# Side-chain changes in a minibinder against a Luteolibacter transposase

The target was an IS200/IS605 family transposase from Luteolibacter.

Target sequence: MPSTHLALHIHVVFSTKDRQPLIHANWRDRLHAYLGGVAKQLEVVPEAIGGVADHVHLLLGIPATVALAPVVRGIKAVSSRWVHEEIGLTKFSWQEGYGAVSVSLPTADG

Starting binder sequence: QRRERYEFYADMIRKILEIFEEEGSEEFKKRYEQFKPFADRAVERLRRGDEEEEEEDEEELEEAIEEVERFFAERGRTVVFGRD

Modelled complex:
């Protein structure tokens, strides 16, 4: 059932603490799937999620009424707990801070 | 504290540019090649740990941040380096 939503499309990127290569390939896809689930719980649409050993990047559809910083904070907190409890890597943590950039239709070169 | 801030921005700038190099139009790919040497230079200065140039490093970082923000703003995009 389609509905009309006004949403922002934002690429978000954040890294593991000190950029350590903690996100091992044998559970990386599980982490990315989990991040998508957390995003949905926070009322955002996970459009694409990827990354390598030291970071993730998420393309998120975010309702215009939702602030980005709390979303990122929530995703980090819940996923860090999941890595500790389900993967067992107790030294895992995210680096403070994030980068984000809005995504739009192809831009015209001015 | 200054080193951590420098590392954060250099890391985020590099990763943001890499996202658009892979997903961007030919125009973004061309601009990525123009900004990449700056990101690499910033990381190299950090790796050297040249403390007598810390004030220059902070000024250069601020200029780089503004330049990246301006590049994207001119193309209708907003860049955020946020705290959480």
């Amino acid at each position: 059932m389609p509905s009309t939503h006004l949403a922002l499309h934002i690429h978000v990127v954040f890294s593991t603490k000190d950029r350590q290569p903690l996100i091992h390939a044998n559970w990386r896809d599980r982490l990315h799937a989990y991040l998508g689930g957390v995003a949905k719980q926070l009322e955002v649409v996970p459009e694409a999620i990827g990354g390598v050993a030291d970071h993730v990047h998420l393309l998120l559809g975010i309702p215009a009424t939702v602030a980005l910083a709390p979303v990122v904070r929530g995703i980090k907190a819940v996923s860090s707990r999941w890595v500790h409890e389900e993967i067992g890597l107790t030294k895992f943590s995210w680096q403070e801070g994030y980068g984000a950039v809005s995504v739009s239709l192809p831009t015209a070169d001015g | 504290q200054r080193r951590e801030r420098y590392e954060f921005y250099a890391d985020m700038i590099r990763k943001i540019l890499e996202i658009f190099e892979e997903e961007g139009s030919e125009e973004f790919k061309k601009r990525y090649e123009q900004f990449k040497p700056f990101a690499d230079r910033a990381v190299e200065r950090l790796r050297r740990g040249d403390e007598e140039e810390e004030e220059e490093d902070e000024e250069e970082l601020e200029e780089a941040i503004e330049e990246v923000e301006r590049f994207f703003a001119e193309r209708g995009r907003t860049v955020v380096f946020g705290r959480d």

All structures and binding effects described here were predicted by computation, and none was measured.

## Round 1

The starting binder, the first reference, was changed from F to H at position 28 and F to W at position 72. F28 had no steady target contact, while F72 lay against target V101. The variant ranked far lower, with no reliable pose. The larger ring may have crowded V101, or histidine may have destabilized the binder's fold.

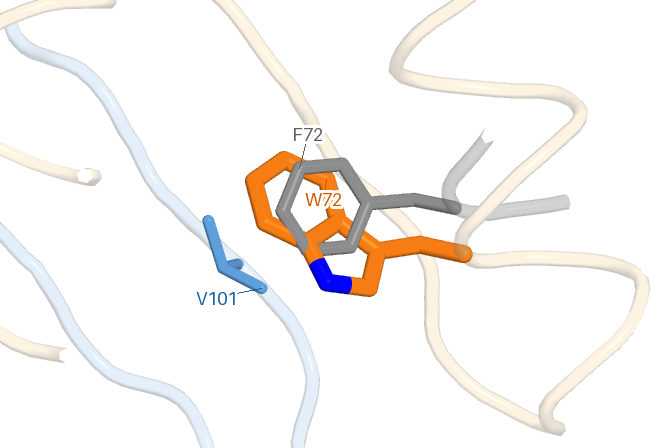
F to W at position 72 beside target V101, with the old side chain gray, the new one orange and target residues blue. The close-ups each come from a single predicted structure, whose polar contacts are dashed; the text counts only contacts that most of the models share.

## Round 2

The changes were R to L at position 75, which had no stable target contact, and D to S at position 84. Binder D84 touched target V72, R73, K76, G97 and Y98, forming a salt bridge with K76. The predicted effect was negative. No dependable pose emerged, possibly because serine lacks the charge that suited this basic patch.

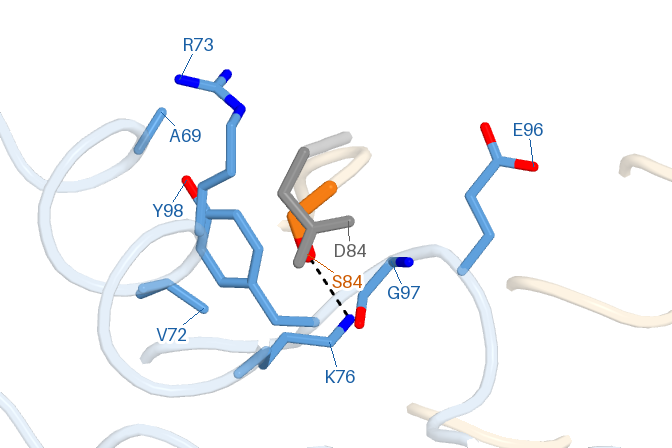
D to S at position 84, near target R73, K76 and Y98.

## Round 3

This round combined I to L at position 19 with V to M at position 79. Binder I19 rested on target H11 and H57, and binder V79 on target V101. The ranking was essentially unchanged, and the reference was kept. Both replacements retained those partners, suggesting some tolerance among aliphatic side chains.

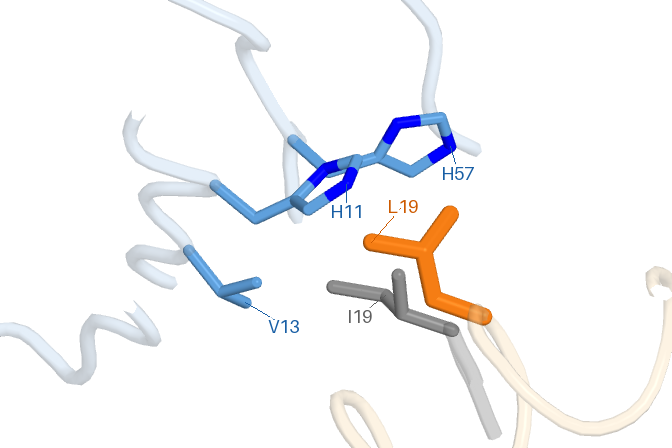
I to L at position 19, with target H11, V13 and H57.

## Round 4

E to Y at position 23 accompanied R to L at position 77. Binder E23 hydrogen-bonded to target H11, while R77 touched target V101 and V103 and bonded to the S102 backbone. The design ranked lower. Y23 met both target H11 and H57, hydrogen-bonding to the latter, but L77 kept only V103. Weaker anchoring near target S102 may have outweighed the gain.

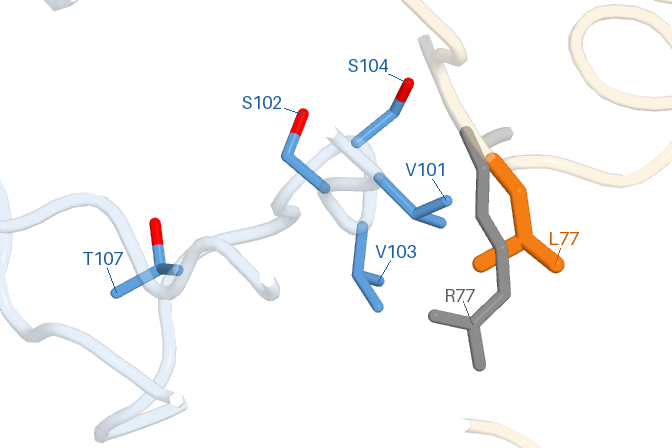
R to L at position 77, alongside target V101, S102 and V103.

## Round 5

The binder's first helix received E to D at position 7 and F to S at position 8. E7 formed a salt bridge with target R19, and F8 covered target G97 and Y98. The predicted effect was strongly negative, and placement became uncertain. Losing the ring's nonpolar surface, the glutamate's reach, or both could account for this.

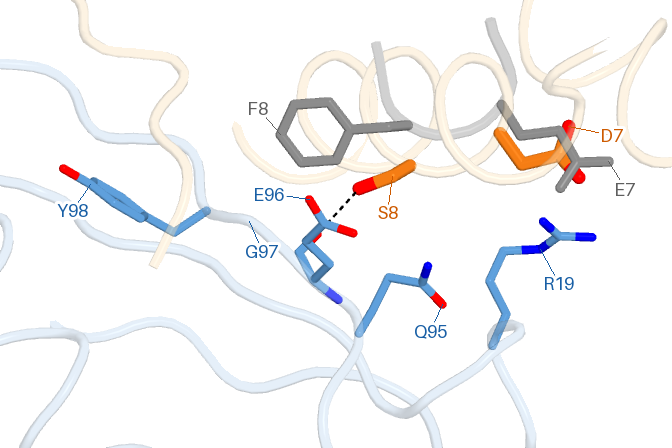
E to D at position 7 and F to S at position 8, near target R19, G97 and Y98.

## Round 6

I to V at position 19 shortened the side chain facing target H11 and H57, while E to R at position 27 reversed a charge with no steady target partner. This pair ranked far lower and could not be placed reliably. Valine may have been too short for the histidines, although the charge reversal could also have mattered.

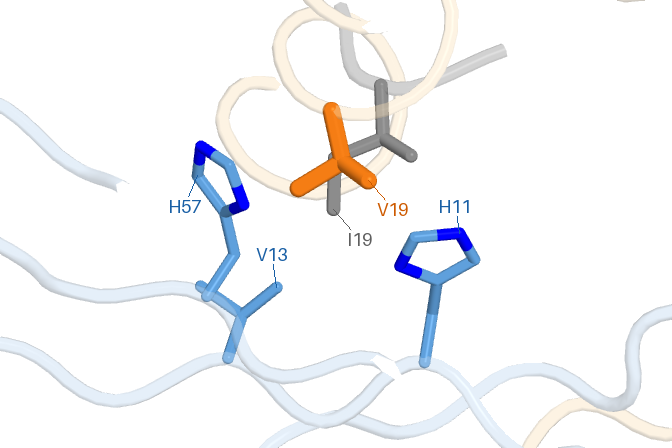
I to V at position 19, facing target H11, V13 and H57.

## Round 7

Next came I to M at position 19, against target H11 and H57, and F to Y at position 28, which lacked a lasting target contact. The variant ranked higher and became the reference. M19 kept both histidines, and Y28 still had no steady partner. Binder I16 gained target V13, F20 gained target H11, and G76 formed a backbone hydrogen bond with target S104. Flexible methionine may have let the helix settle, but neither change was tested alone.

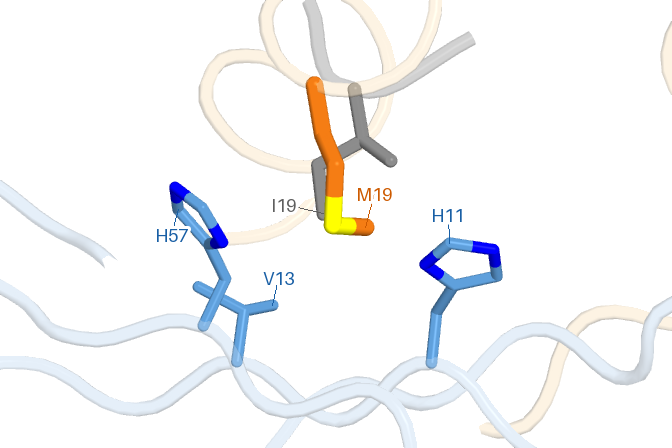
I to M at position 19, beside target H11, V13 and H57.

## Round 8

The changes were M to F at position 19 and F to I at position 81. Binder M19 contacted target H11 and H57, whereas F81 only grazed target Y98. A large negative effect was predicted. F19 still met the histidines and I81 brushed target Y98 and G99, but binder K15 lost its bonds to target S15 and D54. The rigid ring may have displaced the helix.

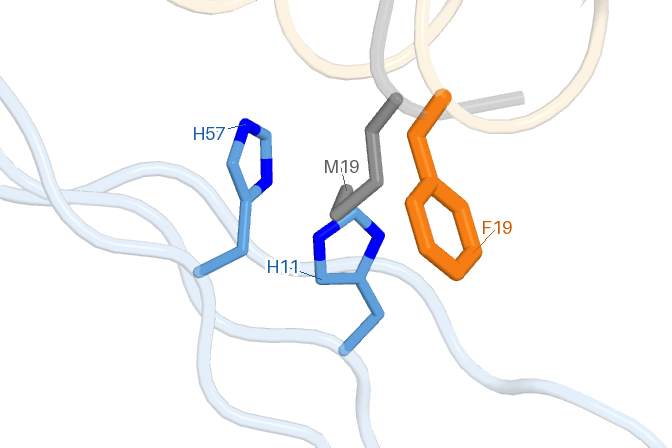
M to F at position 19, with target H11 and H57.

## Round 9

F to I at position 20 was paired with V to F at position 79. Binder F20 leaned on target H11 and V101, and V79 lightly touched target A100 and V101. The design fell far below the reference, without a trustworthy pose. Shrinking one side chain while enlarging the other may have spoiled the fit around V101.

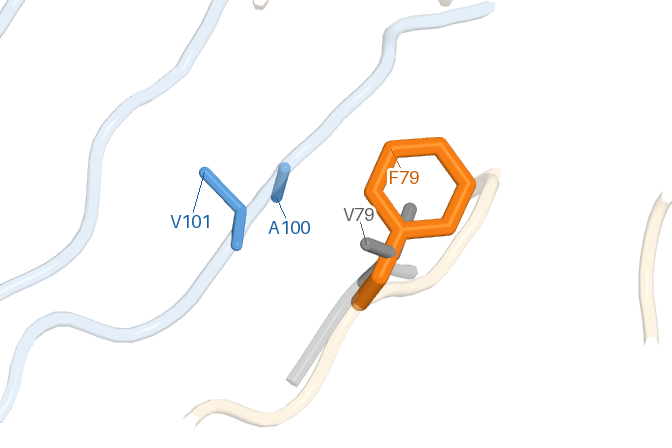
V to F at position 79, near target A100 and V101.

## Round 10

This round introduced E to I at position 23, in marginal contact with target H11, and D to G at position 84, which engaged target R73, K76, G97 and Y98. The predicted effect was strongly negative. Again a variant lacking binder D84 had no reliable pose, consistent with a need for its acidic side chain, though I23 may have contributed.

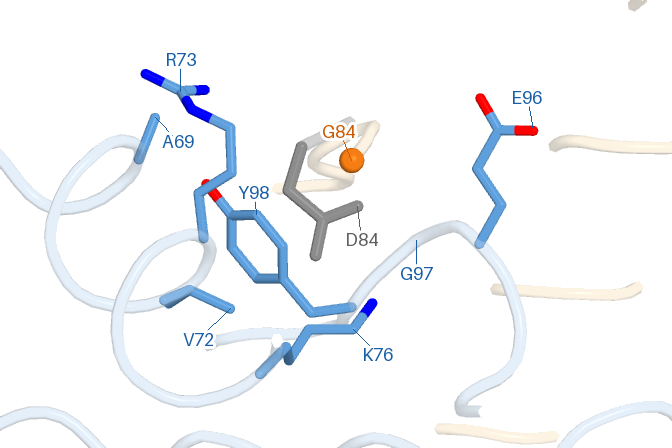
D to G at position 84, near target R73, K76 and Y98.

## Round 11

E to D at position 7 returned, now with F to Y at position 81. Binder E7 paired with target R19, and F81 skimmed target Y98. The variant ranked far lower, and its pose was unresolved. Both designs carrying D7 had dropped sharply, casting suspicion on the shorter acid without isolating it.

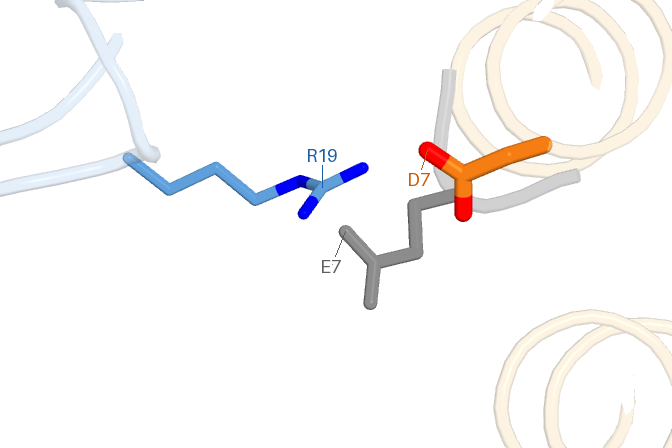
E to D at position 7, opposite target R19.

## Round 12

The binder received F to Y at position 20 and E to L at position 22. F20 contacted target H11 and V101, while E22 just reached target H57. The predicted effect was negative. Y20 kept both partners and added a hydrogen bond to H11, whereas L22 had no steady contact. That bond may not have repaid the cost of burying a hydroxyl or removing the glutamate.

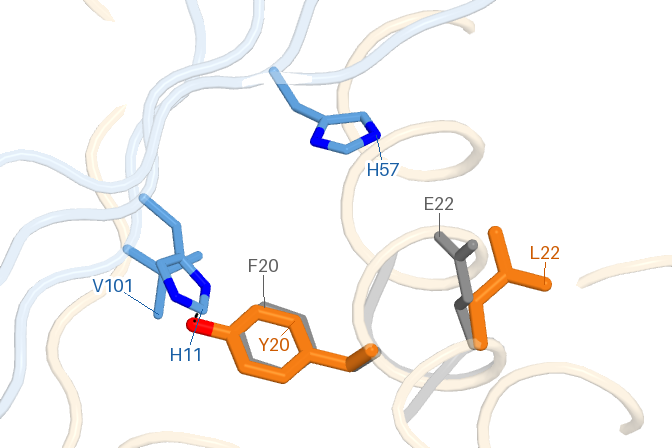
F to Y at position 20 and E to L at position 22, with target H11, H57 and V101.

## Round 13

I to L at position 16 came with V to A at position 80. Binder I16 sat on target V13, G99 and V101, and V80 shared a backbone hydrogen bond with target A100. The ranking dropped sharply. That bond survived, but L16 lost target G99, and the binder's links from D11 to target S15 and K15 to target D54 disappeared. Leucine may have shifted the helix, and alanine generally favors strands less than valine does.

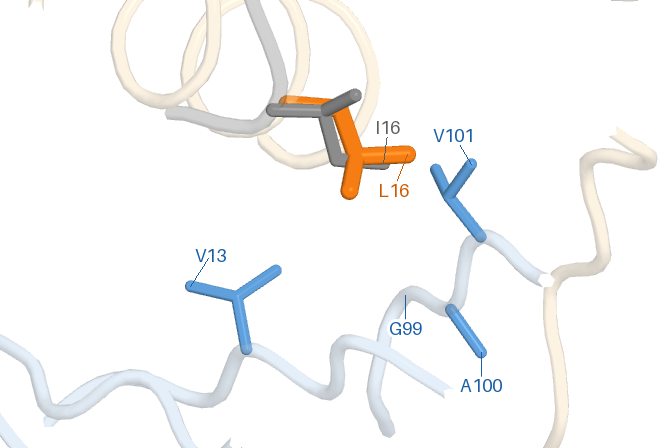
I to L at position 16, over target V13, G99 and V101.

## Round 14

The changes were E to M at position 23, which scarcely reached target H11, and E to A at position 44, which had no stable target partner. The design ranked far higher and became the reference. M23 packed against H11, and A44 remained without steady contact. Binder E22 gained a hydrogen bond to target H55, although the E7 salt bridge to target R19 was lost. Methionine probably suited the histidine's ring face better than a charge did, but alanine could also have stabilized its own helix.

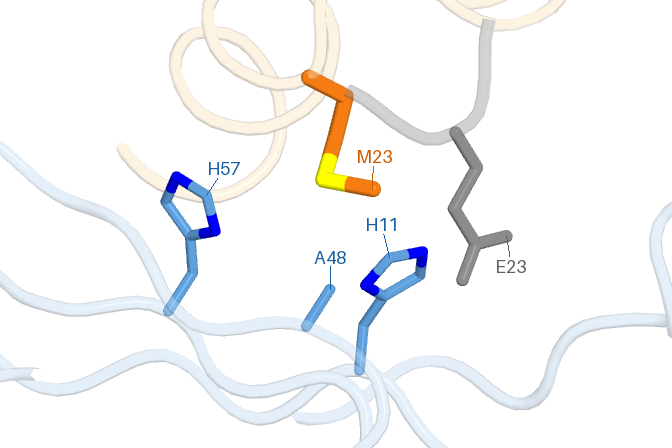
E to M at position 23, with the old binder overlaid on the new pose, near target H11, A48 and H57.

## Round 15

I to F at position 16 was combined with V to T at position 80. Binder I16 now touched target V101, and V80 paired through its backbone with target A100. The predicted effect was strongly negative, leaving no credible pose. The ring may have been too bulky, or threonine too polar.

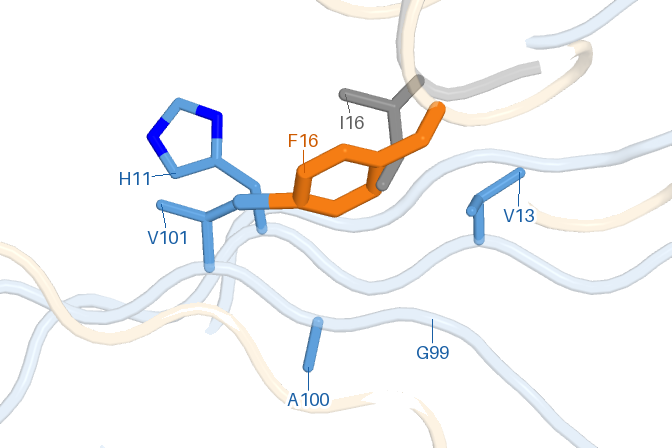
I to F at position 16, near target V13, G99 and V101.

## Round 16

V to T at position 80, the backbone partner of target A100, was repeated with R to K at position 83, which formed a salt bridge with target E96. This variant ranked far lower. T80 preserved the backbone bond, but K83 only brushed target E96, G97 and Y98, and binder M23 left target H11. Lysine may have lacked the reach and bonding geometry of arginine, though T80 could share responsibility.

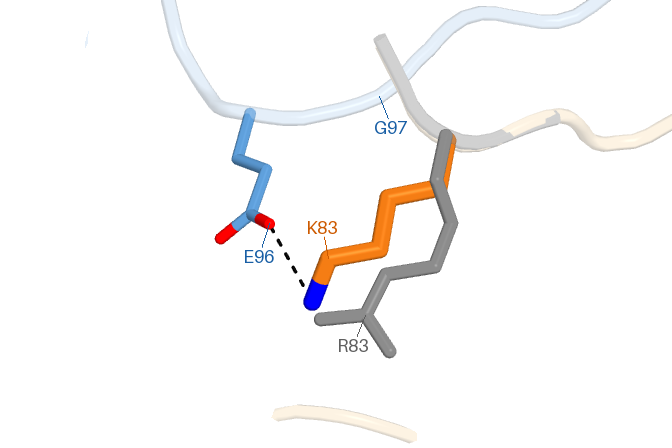
R to K at position 83, beside target E96 and G97.

## Round 17

This round joined I to F at position 16, against target V101, with R to M at position 77, against target V103. A large drop in rank followed. As with the earlier F16 variant, no reliable pose was found, which fitted crowding by the ring without excluding an effect of M77.

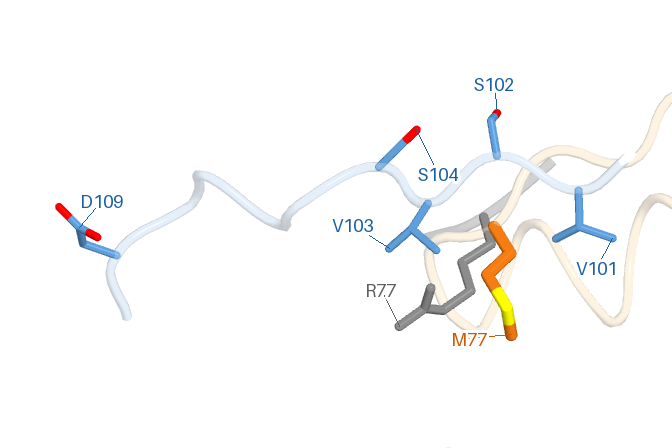
R to M at position 77, near target V101, S102 and V103.

## Round 18

R to M at position 77 was paired with T to E at position 78. Binder R77 touched target V103, and T78 hydrogen-bonded to both the backbone and side chain of target S102. The predicted effect was strongly negative. M77 spread across target V101, S102 and V103, but E78 kept only the backbone pairing, and binder M23 lost target H11. Replacing a strand-favoring threonine with a charge may have outweighed the broader packing.

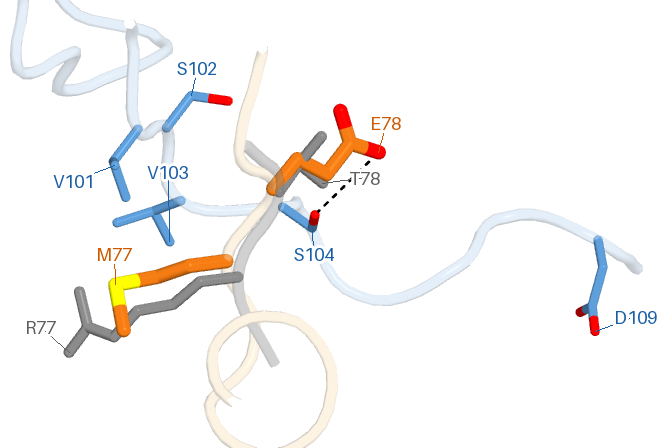
R to M at position 77 and T to E at position 78, along target V101 to S104.

## Final design and target preferences

The best design came from round 14 and ranked far higher than the start. It carried M19 and Y28 from round 7, plus M23 and A44. In its confidently predicted interface, binder Y28 also hydrogen-bonded to target H11.

Final binder sequence: QRRERYEFYADMIRKILEMFEEMGSEEYKKRYEQFKPFADRAVARLRRGDEEEEEEDEEELEEAIEEVERFFAERGRTVVFGRD

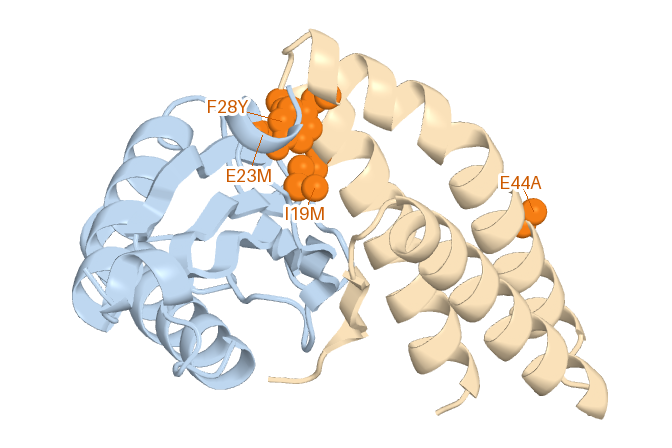
The final complex, with the target pale blue, the binder pale orange and side chains differing from the start as orange spheres.

The predictions favored a binder strand whose backbone at positions 78, 80 and 82 paired with target S102, A100 and Y98. They favored keeping binder T78 and V80 there, with R77 against target V103, R83 opposite target E96 and acidic D84 beside target K76.

On the helices, they favored flexible, nonpolar methionines at binder positions 19 and 23 over the target's H11 and H57 patch, with Y28 nearby. Binder F8 and M12 covered target G97 to G99, I16 and F72 covered target V101, and D11, K15 and E22 supplied polar links to target S15, D54 and the histidines H55 and H57.

Because changes came in pairs, individual preferences remained inferences. The predictions argued against rings at binder positions 16 and 19, replacing F8, F20 or F72, shortening E7, and removing the charge at 77 or 84. An added hydrogen bond or wider contact did not by itself ensure a higher rank.